Editing an antibody Fv against 5-hydroxyisourate hydrolase

The target was 5-hydroxyisourate hydrolase: MSRLATVSTHVLDVATGKPAAGVRVTLGTRTLETDEQGRIADLSDGGINPGSYRLLFEVGAYFGTTPHLFDTIALELRLDEGRHYHVPLLLAPYSCSTYRGT

The starting Fv, numbered sequentially along each chain (H: heavy, L: light, with target residues unprefixed), was: VH: QVQLVQSGAEVKKPGASVKVSCKAFGYTFTKASIHWVRQAPGQGLEWVGWIYPKEGSTRYAQKFQGRVTMTRDTSISTAYMELSRLRSDDTAVYYCARAGFEDEETALDYWGQGTMVTVSS VL: DIQMTQSPSSVSASVGDRVTIACQASQSVSQWLNWYQQRPGKAPQLLIYKASNLQSGVPSRFSGSGSGTDFTLTINSLQPEDFATYYCQQDYGLSFTFGGGTKLEIK

Predicted structure:
Amino acid sequence: MSRLATVSTHVLDVATGKPAAGVRVTLGTRTLETDEQGRIADLSDGGINPGSYRLLFEVGAYFGTTPHLFDTIALELRLDEGRHYHVPLLLAPYSCSTYRGT
Amino acid sequence: QVQLVQSGAEVKKPGASVKVSCKAFGYTFTKASIHWVRQAPGQGLEWVGWIYPKEGSTRYAQKFQGRVTMTRDTSISTAYMELSRLRSDDTAVYYCARAGFEDEETALDYWGQGTMVTVSS
Amino acid sequence: DIQMTQSPSSVSASVGDRVTIACQASQSVSQWLNWYQQRPGKAPQLLIYKASNLQSGVPSRFSGSGSGTDFTLTINSLQPEDFATYYCQQDYGLSFTFGGGTKLEIK
Repeated sequence: MSRLATVSTHVLDVATGKPAAGVRVTLGTRTLETDEQGRIADLSDGGINPGSYRLLFEVGAYFGTTPHLFDTIALELRLDEGRHYHVPLLLAPYSCSTYRGT
Repeated sequence: QVQLVQSGAEVKKPGASVKVSCKAFGYTFTKASIHWVRQAPGQGLEWVGWIYPKEGSTRYAQKFQGRVTMTRDTSISTAYMELSRLRSDDTAVYYCARAGFEDEETALDYWGQGTMVTVSS
Repeated sequence: DIQMTQSPSSVSASVGDRVTIACQASQSVSQWLNWYQQRPGKAPQLLIYKASNLQSGVPSRFSGSGSGTDFTLTINSLQPEDFATYYCQQDYGLSFTFGGGTKLEIK
């Protein structure tokens, strides 16, 4: 009876003003990479049950040899039934912001 | 009935490679991850990595990075783990296990019967 | 990697006893802790996921508790079929890790 939840993301490199492509993002045990526009349209494989999940961004590998603070950014999400959660990441080497988008 | 059936026992010499298969039955293979866990004789469980069969994405434990490759063939619902440059301390039973069917849960709910890999000189 | 420490490494108990097995993480794993039972010569089986949720088909004498770094598996009214090795496992991080196991022997 529970309706499934869905998850998407968009990673923007705010230091360069460009999308962050090739960032590995993991929801559960499914890892995808952001596309050339910095997006992953569906991390949830068409839908997942409501509940608690981890969303992990491997940003250290993205920065490579550029000096940076963050290696992995982890969000613990609580997903309600029947909702879509767009969870963007505004990313710089020493700062990040995230929120529930639209 | 969910079932994971693994290939048979292997005996290898140091320096060789081994490829273990895990065939899935009773569920949509592309809707869950397959993990590999090994257990040396008389020892505990050690996680090797996982593959998500839909796109073939993988994650390996750091200890195995550079020596393990996980693949799959979705047309026959089969996952594979290949371990190269074998040494005697790779002697273990290798299990495949499922997680995250129709969700992103990470607990390993169904396990294969195990494949014994023996590495001896 | 997050290290998981189980105690005791082994325990002997009688049928009907209450047994408690501990698992400690080297850093917080929040609620992301699972328990497995492995009978001799068999593959492991999932008992408990997310610290306290009983897997379908597992007897109610098994229970799990804890969060963060300290977790406990409890077996109430021990039965002969509970002779096995028990493993905790964190699935919080990008890499998963198991505890060293606790072997339960029935007197």

All structures and changes in binding were predicted by computer, and none was measured.

Step 1 was H:S33Y + H:Y52Q. In the starting design, which served as the first template, H:S33 hydrogen-bonded to T29, while H:Y52 lay against R30 and hydrogen-bonded to D45. The resulting Fv was predicted to be a far looser binder than the template. It could not be placed reliably on the target. Crowding at T29 or loss of the ring beside R30 could have been responsible.

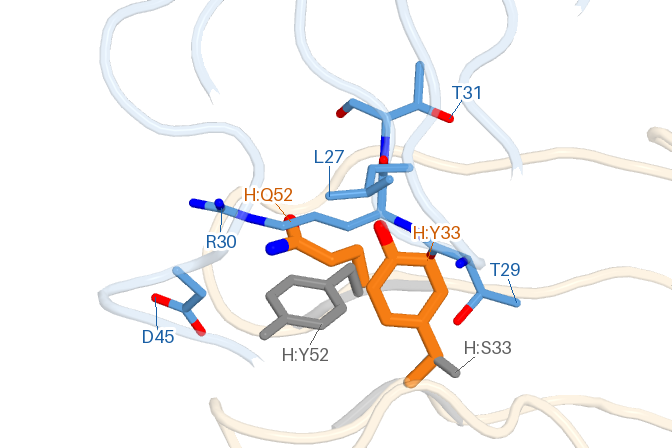
H:S33Y + H:Y52Q laid onto the template's pose, with old side chains gray, new ones orange and target residues, including T29, R30 and D45, blue. The close-ups each come from a single predicted structure, whose polar contacts are dashed; only those that persist from model to model count as bonds in the text.

Step 2, H:K31L, replaced a lysine that hydrogen-bonded to the backbone of D45. According to the model, this probably lowered affinity sharply. No dependable binding arrangement emerged. A leucine side chain offers neither a hydrogen bond donor nor a positive charge, which likely made it a poor neighbor for this acidic loop.

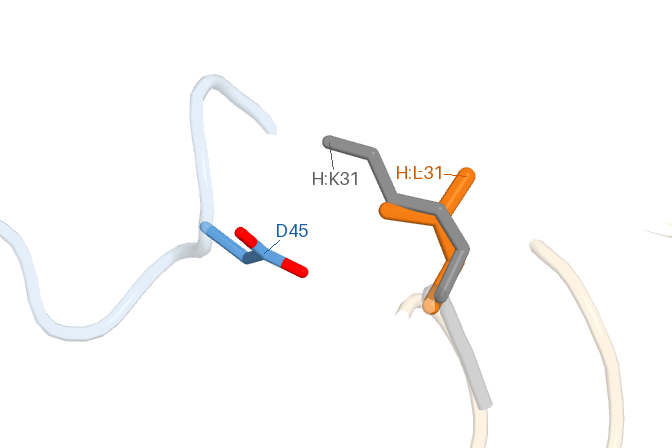
H:K31L laid onto the template's pose beside D45.

Step 3 was H:E104K + L:W32H. The glutamate rested on Y53, and the tryptophan covered S52, Y53 and R54 while hydrogen-bonding to E76. If these edits were made, binding would be expected to suffer severely. The modelled complex was too uncertain to read contacts from, so the charge reversal and the smaller ring both remained possible causes.

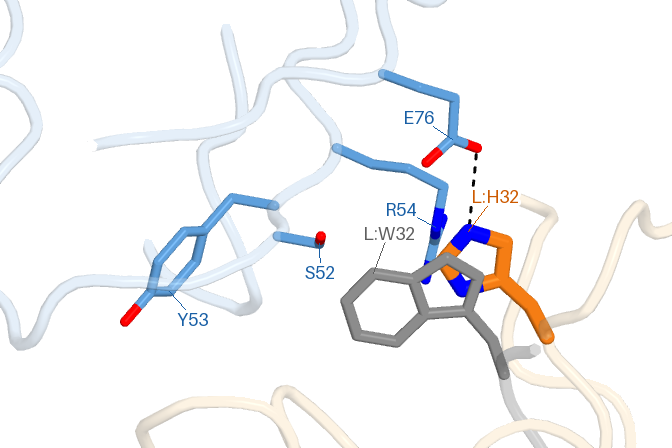
L:W32H with S52, Y53, R54 and E76.

Step 4, H:D103T, removed a charge from a CDR-H3 position that only grazed N49 and Y53. The binder with this edit was a stronger predicted hit and became the template. The threonine made no lasting contact with the target, so direct contacts did not explain the gain.

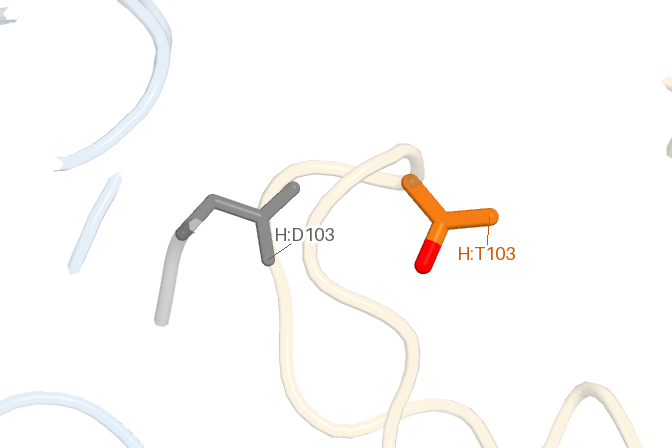
H:D103T, with the earlier binder laid onto the new pose and no target residue near enough to draw.

Step 5 was H:W50R + L:Y92T. The tryptophan lay across T29, R30 and T31, and the tyrosine leaned on R54 and bonded to it through its own backbone. The pair yielded a binder modelled to grip more firmly than the template, and both edits were carried forward. H:R50 stayed against T29 and hydrogen-bonded to its backbone, while L:T92 kept only the backbone bond. H:T106 and L:F96 lost their packing against T29. With contacts traded in both directions, the source of the gain was unclear.

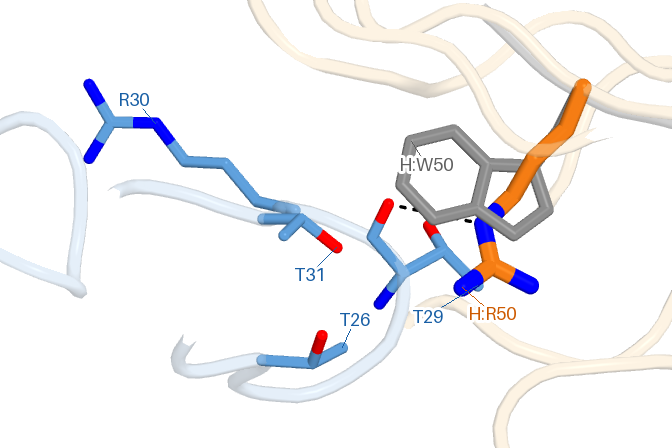
H:W50R with T26, T29, R30 and T31.

Step 6 altered CDR-H2 with H:Y52F + H:K54R + H:S57H. The tyrosine touched R30 and hydrogen-bonded to D45, the lysine formed a salt bridge with D45 near the like-charged R30, and the serine bonded to the T31 backbone. On evaluation, this was a looser predicted binder than the template. H:R54 preserved the salt bridge, and H:H57 kept the backbone bond while adding contact with T31 and L32. H:F52 still touched R30 but lacked the hydroxyl for D45, a plausible cause of the decline.

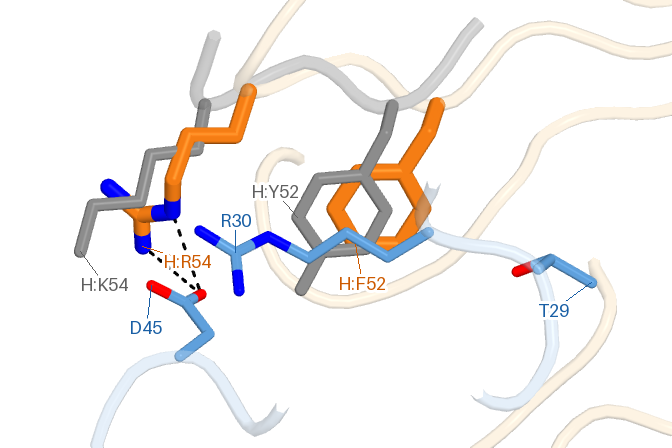
H:Y52F + H:K54R with T29, R30 and D45.

Step 7, H:Y52N + H:S57M, again replaced the tyrosine spanning R30 and D45 and the serine bonded to T31. Per the model, it probably reduced affinity. H:N52 touched R30 and bonded to the T31 backbone, and H:M57 lay against T31 and E33. H:K31 gained a salt bridge with D45 and H:R50 a bond to T31, but these may not have made up for the tyrosine's lost link to D45.

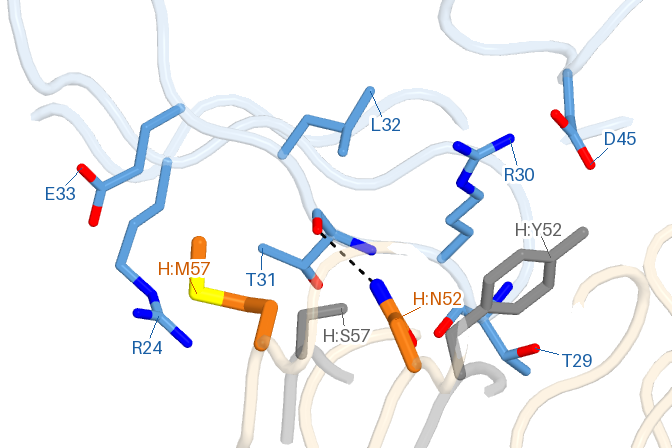
H:Y52N + H:S57M with target residues including R30, T31, E33 and D45.

Step 8 was H:E102Q + H:E105S + L:S30K. H:E102 had no stable target partner, the H:E105 backbone bonded to T29, and L:S30 hydrogen-bonded to E76. With these edits made, binding was expected to improve, and the variant became the template. H:Q102 bonded to the G47 backbone and, through its own backbone, to N49, while H:S105 held no steady contact. L:K30 formed a salt bridge with E76, and H:K31 gained one with D45. Better charge pairing with these acidic residues may have helped, though the step isolated no single edit.

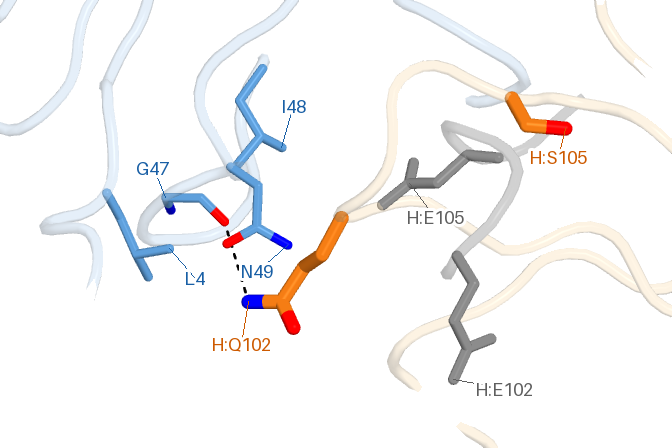
H:E102Q + H:E105S near G47, I48 and N49, with the earlier binder laid onto the new pose.

Step 9, L:F96L, shrank a CDR-L3 side chain that by now only brushed T29. It gave a binder computed to grip about as firmly as the template, which was retained. The leucine had no persistent contact. Nearby, H:H35 lost its packing on T29 while H:S33 gained a bond to that residue's backbone. The ring apparently contributed little.

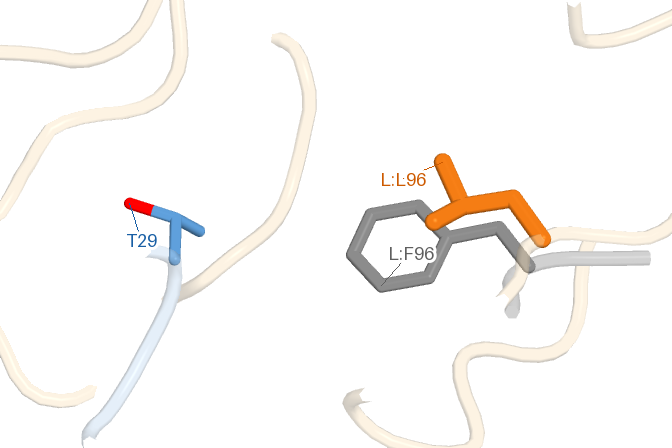
L:F96L beside T29.

Step 10 was H:T58Q + H:Q102L. The threonine's backbone bonded to R24, and the glutamine engaged G47 and N49. The resulting Fv was predicted to be about as tight a binder as the template and was not adopted. Both new residues retained a backbone bond, to R24 and N49 respectively, although the G47 bond and some H:F101 packing disappeared. Backbone bonds can survive side-chain changes, which may explain the tolerance.

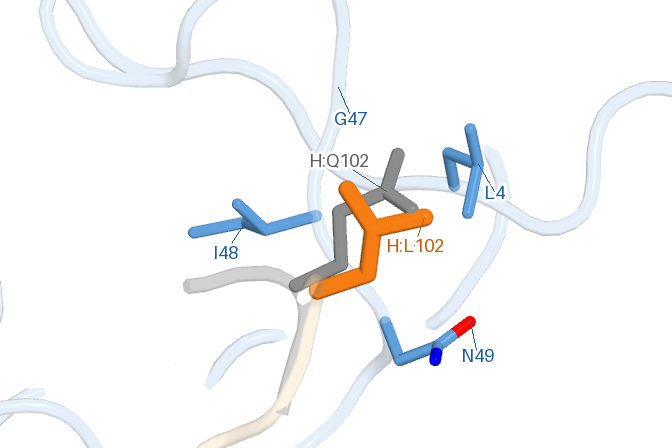
H:Q102L with L4, G47, I48 and N49 of the target.

Step 11, H:Q102E, restored the original glutamate in place of the glutamine bonded to G47 and N49. By the model's estimate, this probably did not alter affinity, and the template stayed. The backbone bonds to N49 persisted while the G47 bond vanished. This reversion suggested that the gain in step 8 owed more to H:E105S, L:S30K or both.

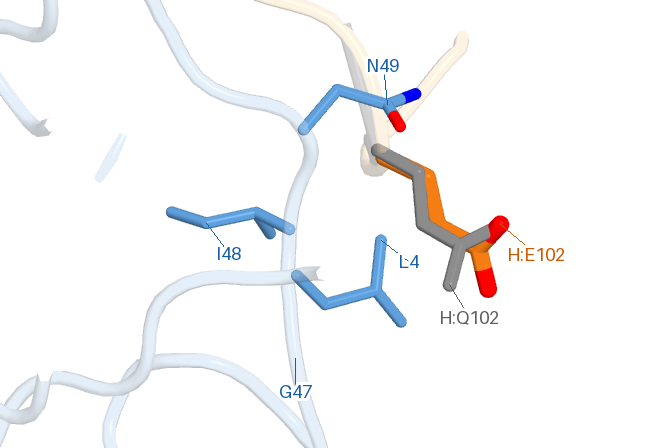
H:Q102E near G47, I48 and N49.

Step 12 was H:E55Y + H:F101M + H:T103Y. The glutamate formed a salt bridge with R30 and touched L32, the phenylalanine nestled among R30, S44, D45 and I48, and the threonine skimmed Y53. Were these edits made, binding would be expected to be badly compromised. The model found no trustworthy placement. Changing two partners of R30 at once was a plausible cause, though the bulk of H:Y103 could also have mattered.

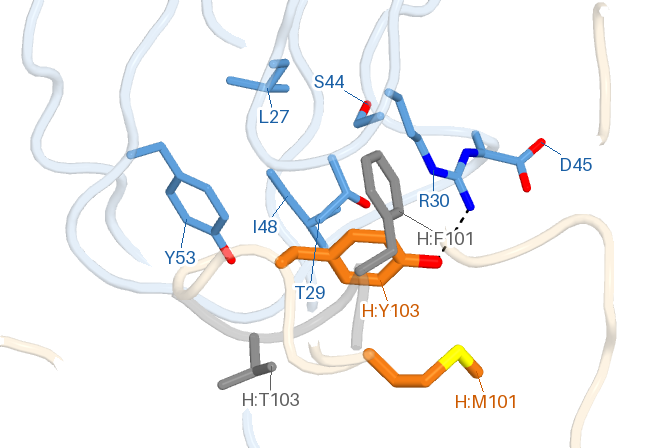
H:F101M + H:T103Y with target residues including R30, S44, D45, I48 and Y53.

Step 13 was H:T58A + H:R59L + L:T92L. The H:T58 backbone bonded to R24, H:R59 paired with E58 while sitting near the positive R24, and L:T92 was only loosely in touch with R54 and L56. This binder was a comparable predicted hit to the template and did not replace it. H:A58 kept the backbone bond, H:L59 scarcely reached R24 or E58, and L:L92 settled against R54. Reduced repulsion and new packing may have offset the lost salt bridge.

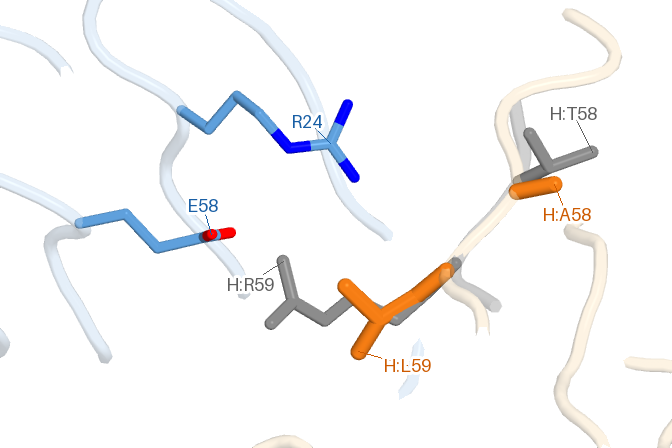
H:T58A + H:R59L with R24 and E58.

Step 14 was H:Y52F + L:W32F + L:D91S. The tyrosine contacted R30 and bonded to D45, the tryptophan covered S52, R54 and E76 with a hydrogen bond to the last, and the aspartate's backbone bonded to R54. The set yielded a binder modelled to grip far less firmly than the template. H:F52 kept only R30, L:F32 kept only R54, and L:S91 had no regular contact. L:Q31 also lost its bond to E76. Phenylalanine side chains lack hydrogen bond donors, so aromatic bulk alone may have been insufficient, though the serine could have shared the blame.

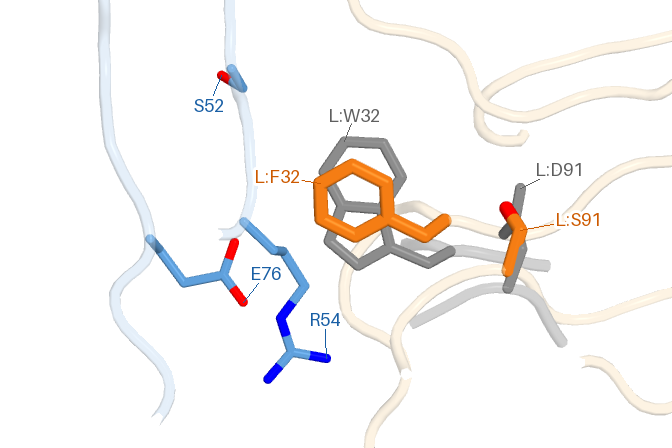
L:W32F + L:D91S with S52, R54 and E76.

Step 15, H:R50W + H:T103D, put back two starting residues. The arginine bonded to T31 and the T29 backbone, and the threonine lightly touched Y53. Once evaluated, the Fv was predicted to bind about as tightly as the template, which was kept. H:W50 lay against T26 and T29 and also bonded to the T29 backbone, while H:D103 bonded to N49. The value of the earlier edits at these positions therefore seemed to depend on the surrounding sequence.

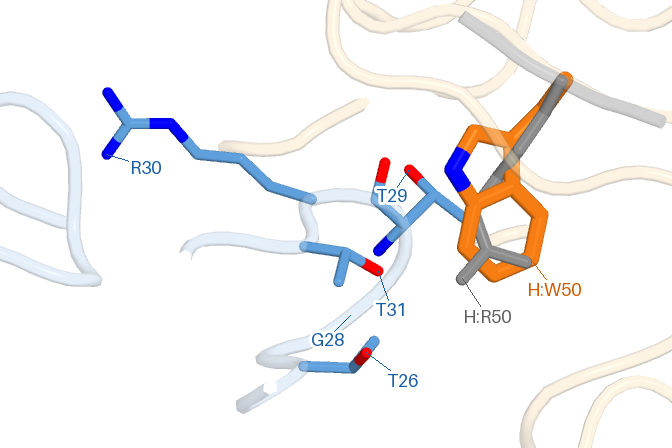
H:R50W with T26, G28, T29, R30 and T31.

Step 16, L:L94D, replaced a leucine that rested on T26, L56 and E58. The model indicated that this probably lowered affinity. The aspartate kept the packing on T26 alone and put its negative charge near E58. Repulsion and the loss of hydrophobic contact with L56 were the likely costs.

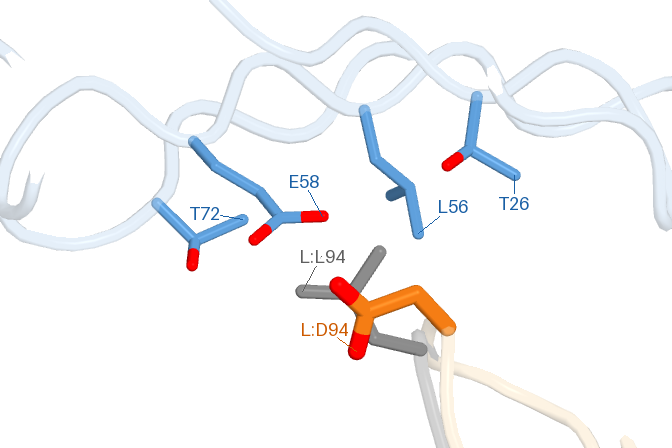
L:L94D with target residues T26, L56, E58 and T72.

Step 17 was H:F101V + L:D91S + L:L94F. The phenylalanine sat among R30, S44, D45 and I48, the aspartate's backbone bonded to R54, and the leucine covered T26, L56 and E58. With these edits in place, binding was predicted to be heavily compromised. H:V101 merely grazed N49, L:S91 lost the R54 bond, and L:F94 lay on L56, E58 and T72. Valine was probably too small to stand in for the ring, but L:D91S, shared with step 14, was also suspect.

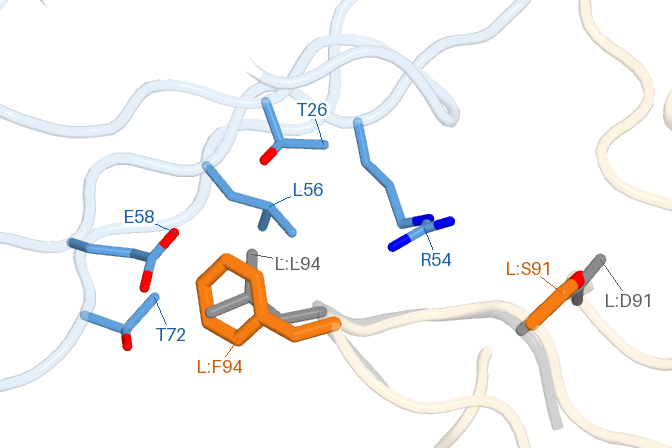
L:D91S + L:L94F with T26, R54, L56, E58 and T72.

Step 18 was H:Y52F + H:E55G + H:E104K. H:Y52 engaged R30 and D45, H:E55 paired with R30 and touched L32, and H:E104 rested on Y53 with bonds to S52 and R54. The binder with these edits was a far weaker predicted hit than the template. Its position on the target could not be resolved. Removing polar partners of D45 and R30 while reversing a charge near R54 probably disturbed several anchors at once.

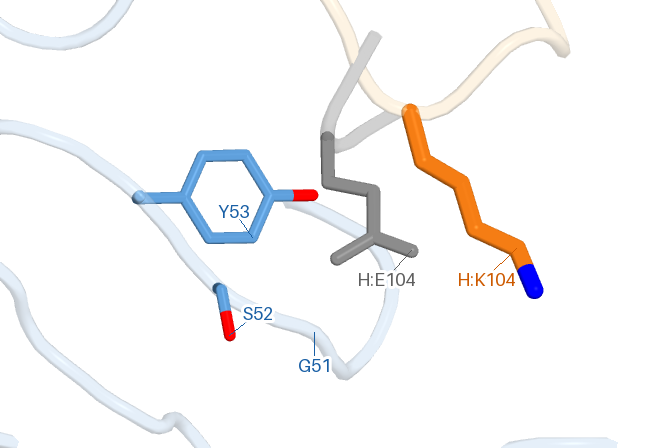
H:E104K laid onto the template's pose near G51, S52 and Y53.

The best design overall was the template from step 8, carrying H:W50R + H:E102Q + H:D103T + H:E105S + L:S30K + L:Y92T. It had a confidently modelled interface and was predicted to bind far better than the starting Fv.

Its sequence was: VH: QVQLVQSGAEVKKPGASVKVSCKAFGYTFTKASIHWVRQAPGQGLEWVGRIYPKEGSTRYAQKFQGRVTMTRDTSISTAYMELSRLRSDDTAVYYCARAGFQTESTALDYWGQGTMVTVSS VL: DIQMTQSPSSVSASVGDRVTIACQASQSVKQWLNWYQQRPGKAPQLLIYKASNLQSGVPSRFSGSGSGTDFTLTINSLQPEDFATYYCQQDTGLSFTFGGGTKLEIK

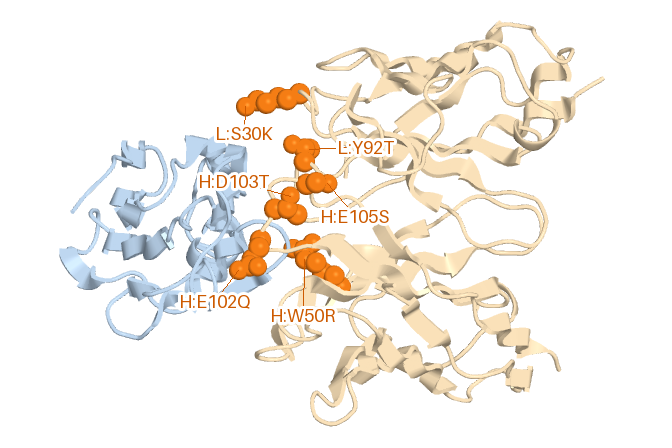
The whole final complex, with the target pale blue, the binder pale orange and side chains that differ from the start as orange spheres.

The predictions favored a binder that matched the target's mixed charges site by site. Around R30 and D45, that meant positive H:K31 and H:K54 facing D45, acidic H:E55 facing R30, a hydroxyl-bearing ring at H:Y52 and a large hydrophobic ring at H:F101. Nearby, small polar H:S33 bonded to T29, as did either arginine or tryptophan at H:50. Along S52 to R54 and at E76, the favored set was acidic H:E104, the broad, hydrogen-bonding ring of L:W32, positive L:K30 and the backbone bond from L:D91. Hydrophobic L:L94 suited the patch around L56.

The predictions argued most directly against leucine at H:31 and an acid at L:94, each tested alone. They also disfavored every combination that replaced H:Y52, H:E55, H:F101, H:E104, L:W32 or L:D91, though individual shares remained uncertain. H:58, H:59, H:102, L:92 and L:96 tolerated the changes tried and appeared to offer the most freedom.